Reading the interface of a minibinder for a DUF1048 protein

The starting design is a helical minibinder of 80 residues that lays its first and third helices against a DUF1048 domain-containing protein from Lactobacillaceae. All structures and binding effects described here are computed predictions, not measurements.

Target sequence: MKISWKKMREDKKWYRDYQAKEKELPETYQTAIKALDAYLMQFWGTDEFMNLLDDMLAIFQENASENVPINALVGDDPVAFADELLAQYQQATWMRKQQDKLRNAFKALKS

Starting binder: SLPPPLRNAIEYVKVFSEKADEFVKQGVLTADQAKEAKKKAQQALKNSIKTGDVIQFKDAFYSLMDDLEEAEAAHDAANS

Co-folded model of the target and the binder:
Amino acid sequence: MKISWKKMREDKKWYRDYQAKEKELPETYQTAIKALDAYLMQFWGTDEFMNLLDDMLAIFQENASENVPINALVGDDPVAFADELLAQYQQATWMRKQQDKLRNAFKALKS
Amino acid sequence: SLPPPLRNAIEYVKVFSEKADEFVKQGVLTADQAKEAKKKAQQALKNSIKTGDVIQFKDAFYSLMDDLEEAEAAHDAANS
């Protein structure tokens, strides 16, 4: 997929907005989500990935507002937590690619 | 085959470099300024490959994009 300067500017804005929202979390949550970001960013590749991070942030915001301890949310193995999110994202990404292939095949038929 | 974040970082740097060259043609940057900007972007990529730190790459790279955008804004203001 070819990226444009405009798309890169949009990605930059999203990334900085995401970071700003993280700063509103309690300190232990910020430490945890930043570590998860560093791990998950190794799989940076598509717009669906931004949705994964947004969904994770929303889960963190809700649990932080309820004063859930971070280890109760994430569990004993933060890699297992991250990998379960990734598995759902990777399945959705594969399905999106199949949908795009179908849509693109029909673009040549438009006149 | 390259890991997705490395493939993306390479493409980001390529597009950045093309934009810097375009800005030279438009008078937004001097040739030396574009050369320095490209050097910094390549260094951020090289550091990311060496360390595996994608977040450090994105932070450094987006700061370099800010520099080009600021130069464009200053040029547009001076030529409006």
């Amino acid at each position: 997929m070819k990226i444009s300067w405009k798309k890169m500017r949009e990605d930059k804005k999203w990334y900085r907005d995401y970071q700003a929202k993280e700063k509103e979390l309690p300190e232990t949550y910020q430490t945890a989500i930043k570590a998860l970001d560093a791990y998950l960013m190794q799989f940076w590749g598509t717009d669906e990935f931004m949705n994964l991070l947004d969904d994770m942030l929303a889960i963190f915001q809700e649990n932080a507002s309820e004063n859930v301890p971070i280890n109760a949310l994430v569990g004993d193995d933060p890699v297992a937590f991250a990998d379960e999110l990734l598995a759902q994202y990777q399945q959705a990404t594969w399905m999106r690619k199949q949908q795009d292939k179908l849509r693109n095949a029909f673009k040549a038929l438009k006149s | 085959s390259l890991p997705p974040p490395l493939r993306n970082a390479i493409e980001y740097v390529k597009v950045f470099s093309e934009k810097a060259d375009e800005f030279v043609k438009q008078g937004v940057l001097t040739a030396d300024q574009a050369k320095e900007a490209k050097k910094k972007a390549q260094q951020a990529l090289k550091n990311s490959i060496k360390t595996g730190d994608v977040i450090q790459f994105k932070d450094a790279f987006y700061s370099l994009m800010d520099d080009l955008e600021e130069a464009e804004a200053a040029h547009d203001a001076a030529n409006s």

Binder helix 1 runs from the target's Q42 and W44 toward its I3, W5 and M8. Helix 3 begins against target M41, crosses target Y15, and ends near the target's basic R9, K12 and R16. Each design mutates the best binder so far, called the parent.

The first design makes E11L in helix 1, where the glutamate rests against target I3. With E11L in place, the binder appears to match the parent in predicted binding. The leucine only grazes I3, so its extra hydrophobicity probably goes unused. The parent stays.

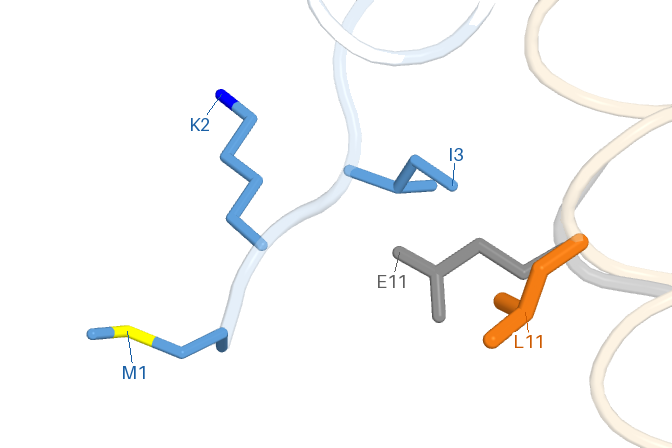
E11L beside target M1, K2 and I3, with the old side chain gray, the new one orange and target residues blue. In every panel, a dashed line is a polar contact in that particular model; a bond that most other predictions lack is treated as absent in the text.

E69L replaces a helix 3 glutamate that touches target R9 and forms a salt bridge with target K12. The computed verdict is that the change is inconsequential, and E69 remains. Leucine gives up the bridge but lies against target W5 and R9, perhaps trading one interaction for another of similar worth.

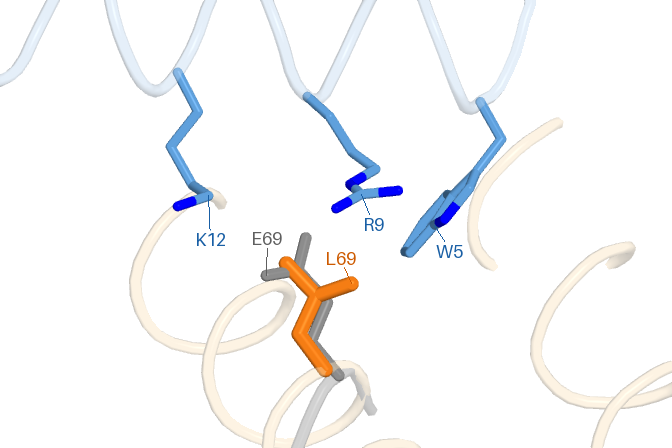
E69L with target W5, R9 and K12.

P4F and Y12V come together in helix 1. Binder P4 brushes target W44, while Y12 sits among target I3, M8 and W44 and hydrogen-bonds to target D11. The pair is expected to weaken the complex and is dropped. F4 finds no lasting contact, and V12 keeps M8 and W44 but loses I3 and D11. Valine's short reach and missing hydroxyl are plausible causes, though the two mutations cannot be separated.

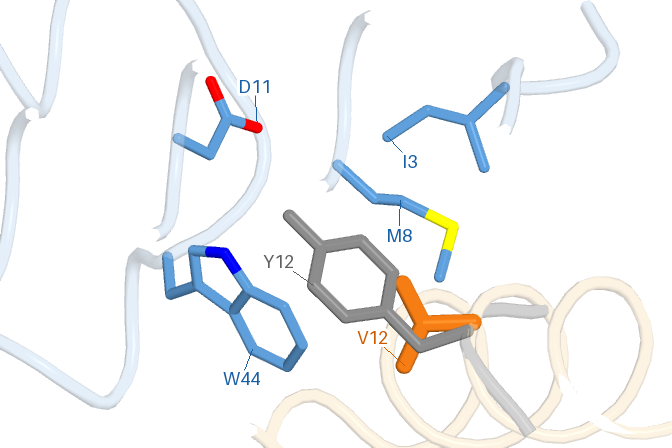
Y12V among target I3, M8, D11 and W44.

The next design combines P5S and Y62F. In helix 1, P5 leans on target Q42 and W44; in helix 3, Y62 lies against target K12 and Y15. When introduced into this binder, the pair improves predicted binding and becomes part of the parent. S5 hydrogen-bonds to the backbone of target Q42 and pairs backbone to backbone with target W44. F62 retains the tyrosine's neighbors and adds target D11, which also gains a salt bridge from binder K58. Serine offers donors that proline lacks, and phenylalanine has no hydroxyl to desolvate, so either could be responsible.

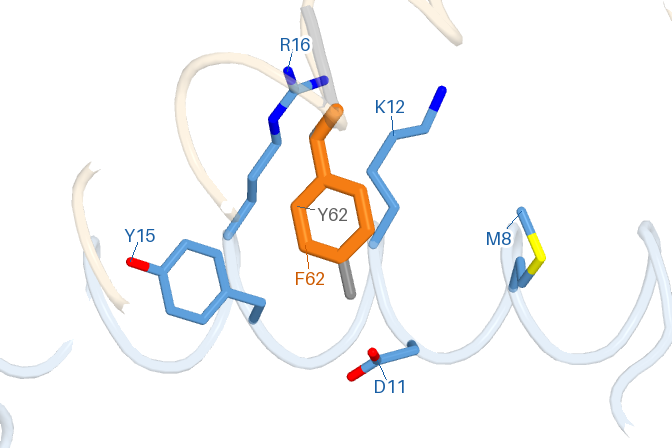
Y62F surrounded by target M8, D11, K12, Y15 and R16.

I55Y enlarges a helix 3 residue nestled against target D37, A38 and M41. If it goes ahead, the parent is predicted to be the better binder, so I55 stays. Tyrosine leaves that patch for target Y15, and the bridge from binder K58 to target D11 disappears. The patch seems better suited to a compact, branched side chain.

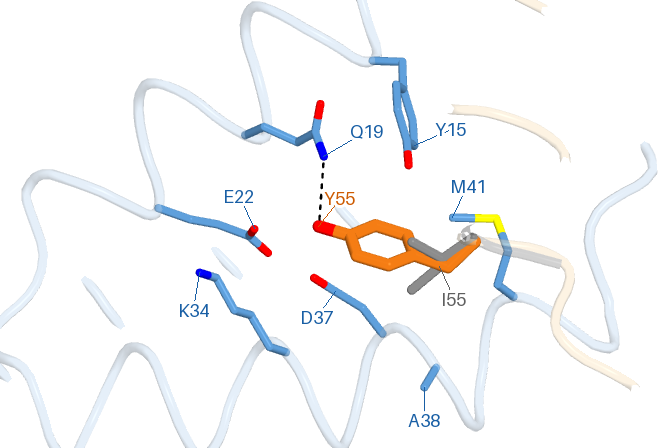
I55Y near target Y15, D37, A38 and M41.

F16L alters a helix 1 ring that rests on target W5. With leucine in place, the modelled binder appears to equal the parent, which is retained. L16 still meets W5, suggesting that hydrophobic contact here need not be aromatic.

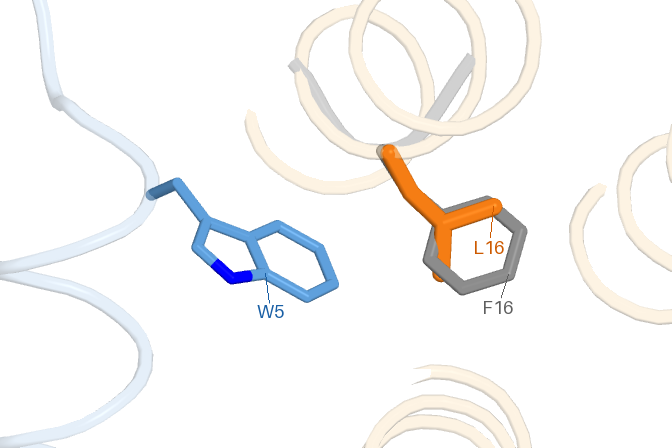
F16L next to target W5.

K58Y removes the helix 3 lysine that bridges to target D11 and lies along target Y15, M41 and W44. The prediction judges it beneficial, and it is carried forward. Tyrosine covers the same hydrophobic neighbors without the bridge. Elsewhere, binder P4 reaches target F43 and S5 adds a backbone bond to target Q42, although binder S5, Y12 and V54 lose packing against W44. A ring probably suits these nonpolar surroundings better than a charge does.

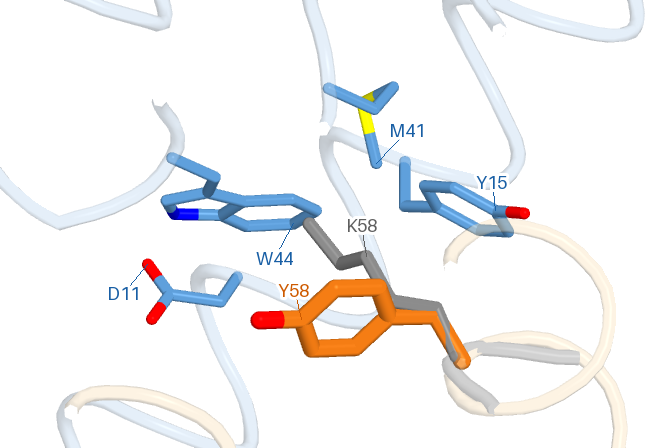
K58Y with target D11, Y15, M41 and W44.

Y58L then replaces that tyrosine between target Y15, M41 and W44. It is expected to leave the complex about as stable, and Y58 is kept. Leucine holds Y15 and W44 but not M41, while binder Y12 and V54 settle back against W44. The advantage over lysine may therefore come from uncharged, hydrophobic bulk, with or without a ring.

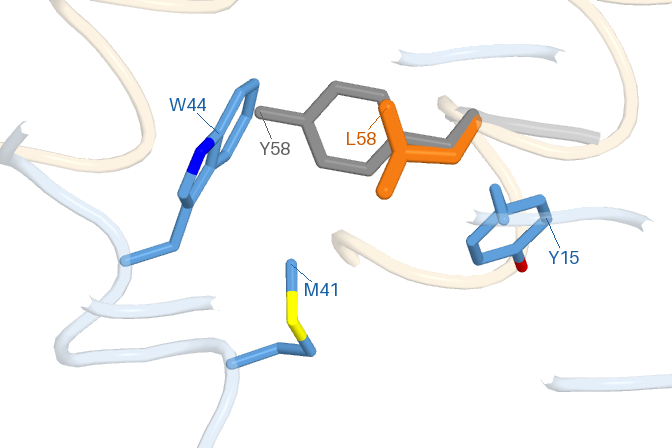
Y58L against target Y15, M41 and W44.

S63A changes a helix 3 serine that only skims target R16. In this binder it has no clear effect on modelled binding and is not adopted. Alanine is equally marginal to R16, so the position likely contributes little.

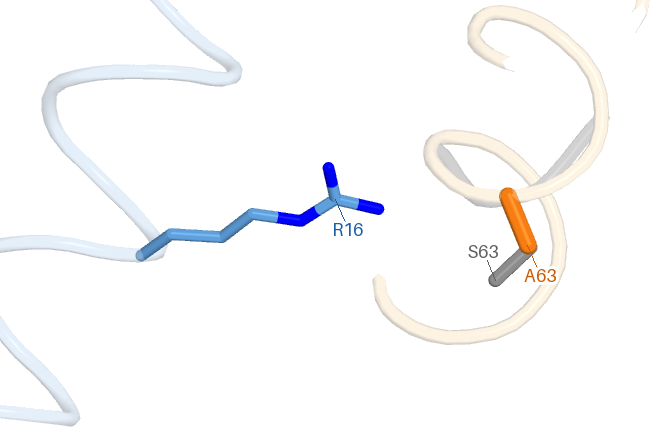
S63A beside target R16.

Y12I and F62K alter both helices. Binder Y12 contacts target I3, M8 and D11, hydrogen-bonding to the last, and F62 lies across target D11, K12 and Y15. If both go ahead, the parent is predicted to be by far the better binder, so neither is kept. I12 retains only M8. K62 still touches K12 and Y15 and hydrogen-bonds to target Q19, but brings its positive charge close to target R16. Lost packing and repulsion may compound each other.

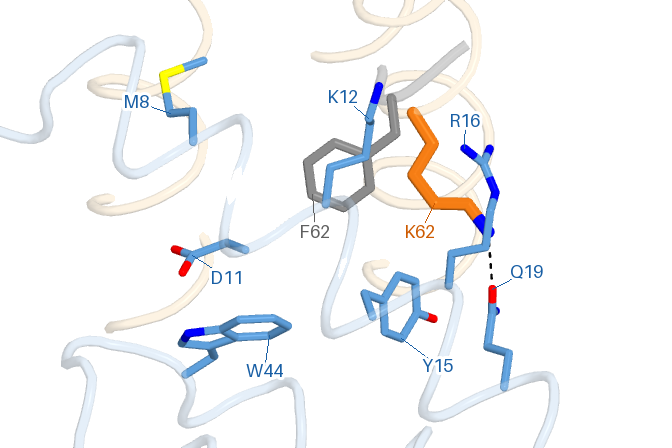
F62K among target D11, K12, Y15, R16 and Q19.

L2S changes a loop residue with no persistent target contact, and its companion E11Q changes the glutamate beside target I3. With both in place, the binder appears to outbind the parent in the prediction and replaces it. S2 remains free of steady contact, and Q11 still rests on I3. The gains lie elsewhere: binder P4 meets target T46, Y12 hydrogen-bonds to target W44, and D59 presses against target Y15, while Y58 loses target M41. The mutated residues' own contacts do not explain the result, and removing the charge through E11L made little difference earlier.

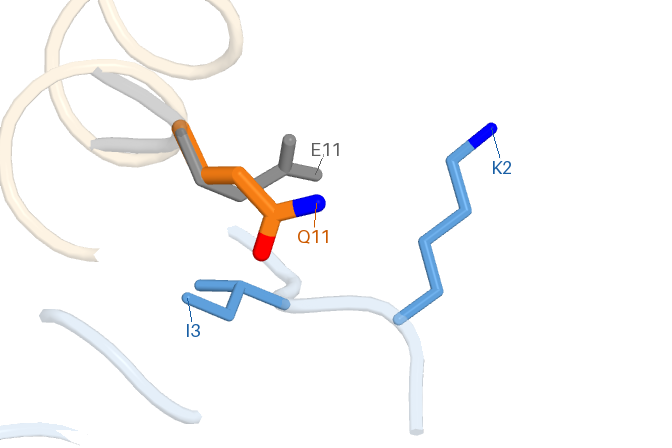
E11Q alongside target K2 and I3.

Y58W and D66Y both sit in helix 3, where Y58 touches target Y15 and W44 and D66 forms salt bridges with target K12 and R16. The computed verdict is detrimental, and the parent stands. W58 adds target M41. Y66 stays against both basic residues and hydrogen-bonds to R16, but cannot pair charges with them. Binder P4 and N8 also lose contacts with the target loop from W44 to T46. The missing bridges, the larger ring at 58, or both could account for the decline.

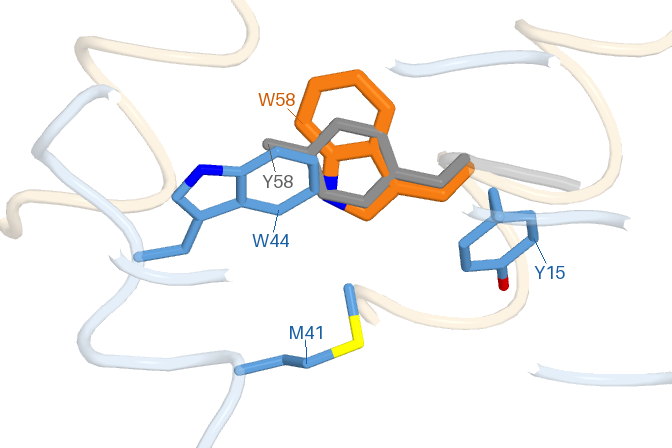
Y58W with target Y15, M41 and W44.

P4M and Y12A return to helix 1. Binder P4 now lies against target F43 and T46, and Y12 touches target I3, M8 and D11 while hydrogen-bonding to D11 and W44. The pair is expected to weaken the complex greatly and is discarded. M4 merely brushes its target neighbors, A12 hardly reaches M8, and binder S5 loses its backbone bond to W44. Helix 1 seems to loosen at both sites.

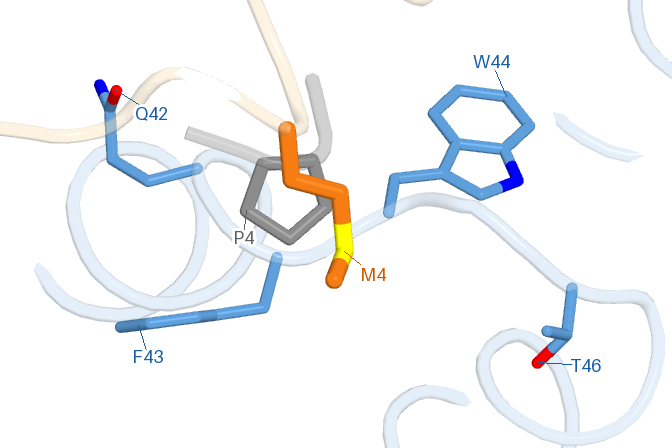
P4M near target Q42, F43, W44 and T46.

K19G removes a helix 1 side chain lying on target W5, while I55W replaces the isoleucine against target D37, A38 and M41. Introduced together, they impair predicted binding and are left behind. G19 scarcely meets W5. W55 spreads onto target Y15, Y18 and Q19 but leaves A38, and binder D59 loses its hydrogen bond to Q19. As with tyrosine, the large ring may fit poorly despite its reach, although glycine could also destabilize helix 1.

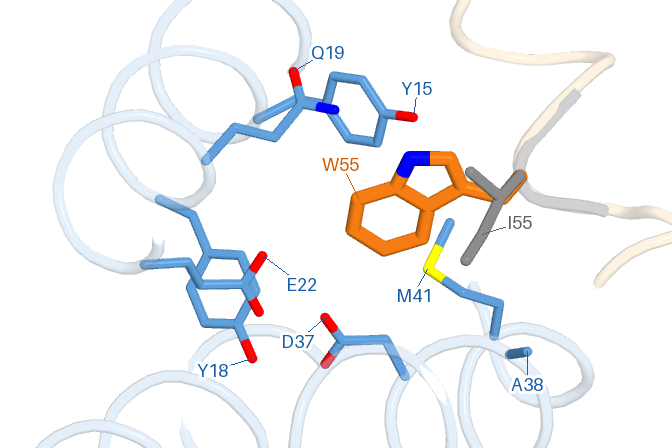
I55W among target Y15, Y18, Q19, D37, A38 and M41.

N8Q lengthens a helix 1 amide that touches target W44 and G45. If it goes ahead, the parent is predicted to be matched, and N8 stays. Glutamine keeps both neighbors, which may be why it is tolerated even though some contacts elsewhere lapse, including the hydrogen bond from binder Y12 to target W44.

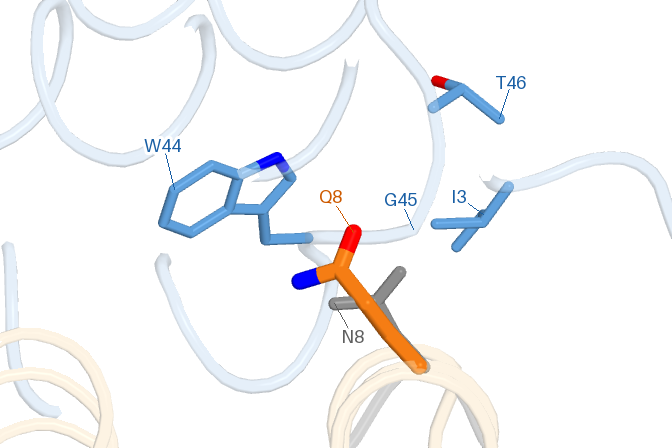
N8Q with target I3, W44, G45 and T46.

S5D is paired with L68F. Binder S5 hydrogen-bonds to the backbone of target M41, Q42 and W44, and L68 in helix 3 rests on target W5. With these mutations, the binder appears to fall far below the parent in predicted binding, and both are rejected. F68 still meets W5, but D5 loses the hydrogen bonds and only grazes Q42, while binder P4 leaves target F43 and T46. Aspartate's negative charge is a poor partner for backbone carbonyls, making it the likelier cause, though it is not tested alone.

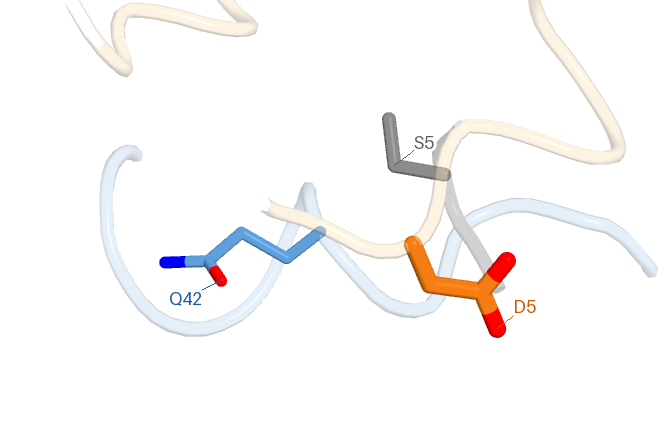
S5D beside target Q42, with the old binder laid onto the new pose.

S5H changes that same backbone-binding serine on its own. The prediction finds it inconsequential, so S5 remains. Histidine loses the bond to target M41 but preserves the backbone pairing with target Q42 and W44. That pairing, absent in the aspartate design, seems to matter more than serine itself.

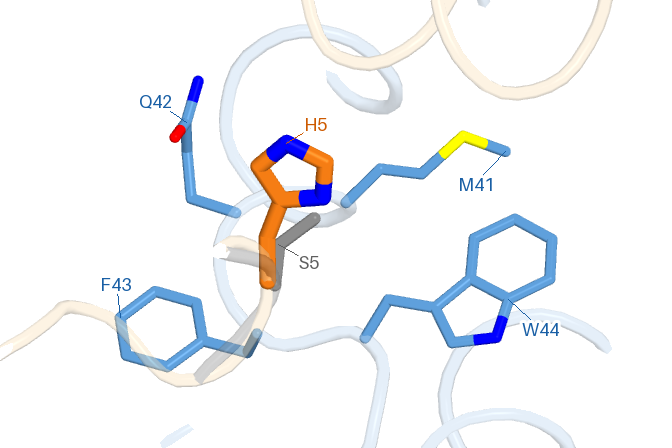
S5H along target M41, Q42, F43 and W44.

P4V and Y12I replace the proline against target F43 and T46 and the tyrosine linking target I3, M8, D11 and W44. They are expected to weaken the complex, and the parent is retained. V4 keeps the proline's partners and adds target G45. I12 holds I3 and M8 but loses the tyrosine's hydrogen bonds, and binder S5 loses its backbone bond to W44. Every design lacking Y12 fares worse and loses its bond to D11, which points to the tyrosine, although each carries a second mutation.

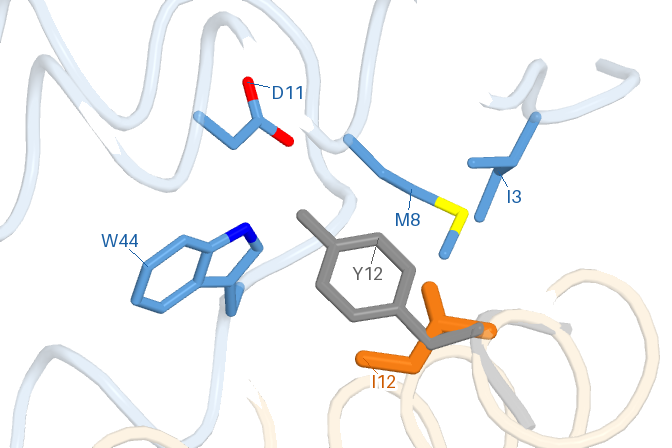
Y12I among target I3, M8, D11 and W44.

F62W enlarges the helix 3 ring set among target D11, K12, Y15 and W44. When introduced, it impairs modelled binding, so F62 stays. Tryptophan keeps all of these but W44, and binder P4 and N8 lose contacts with the target loop from W44 to T46. The bigger ring may shift the binder enough to ease helix 1 off that loop.

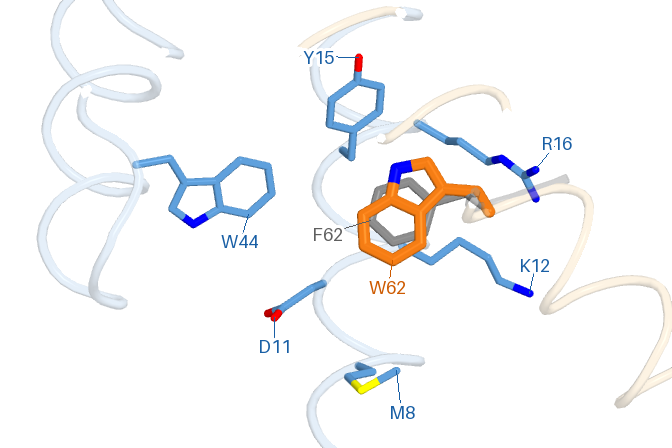
F62W with target M8, D11, K12, Y15, R16 and W44.

The best design overall carries L2S, P5S, E11Q, K58Y and Y62F. It is predicted to bind far better than the start, and its interface is modelled with confidence.

Final binder: SSPPSLRNAIQYVKVFSEKADEFVKQGVLTADQAKEAKKKAQQALKNSIKTGDVIQFYDAFFSLMDDLEEAEAAHDAANS

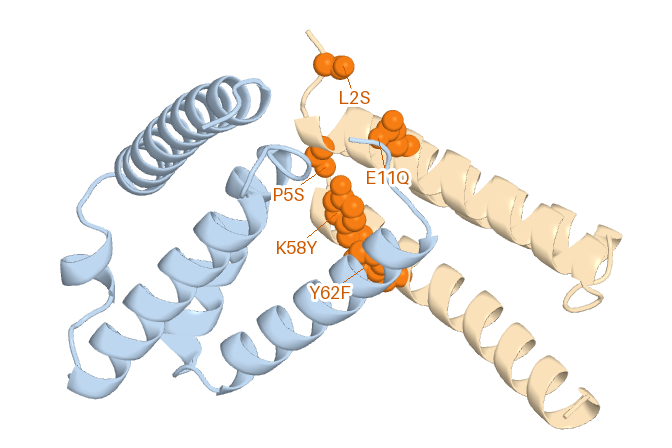
The final complex, with the target pale blue, the binder pale orange and side chains that differ from the start as orange spheres.

On helix 1, the predictions favor a position 5 residue that allows backbone pairing with target Q42 and W44, such as serine or histidine, and a tyrosine at 12 that covers target I3 and M8 while hydrogen-bonding to D11. On helix 3, they favor compact isoleucine at 55, an uncharged hydrophobic residue such as tyrosine or leucine at 58, and phenylalanine at 62. The best design also keeps D59 bonded to target Y15 and Q19, D66 paired with target K12 and R16, and hydrophobic side chains around target W5 and M8, though their separate contributions remain uncertain.

Binder positions 8, 11, 16, 63 and 69 tolerate the single mutations tried. The predictions argue against tyrosine at 55 and tryptophan at 62. With less certainty, because the evidence comes from paired mutations, they also discourage tryptophan at 55, aspartate at 5, smaller residues at 12, a positive charge at 62 and loss of the acid at 66.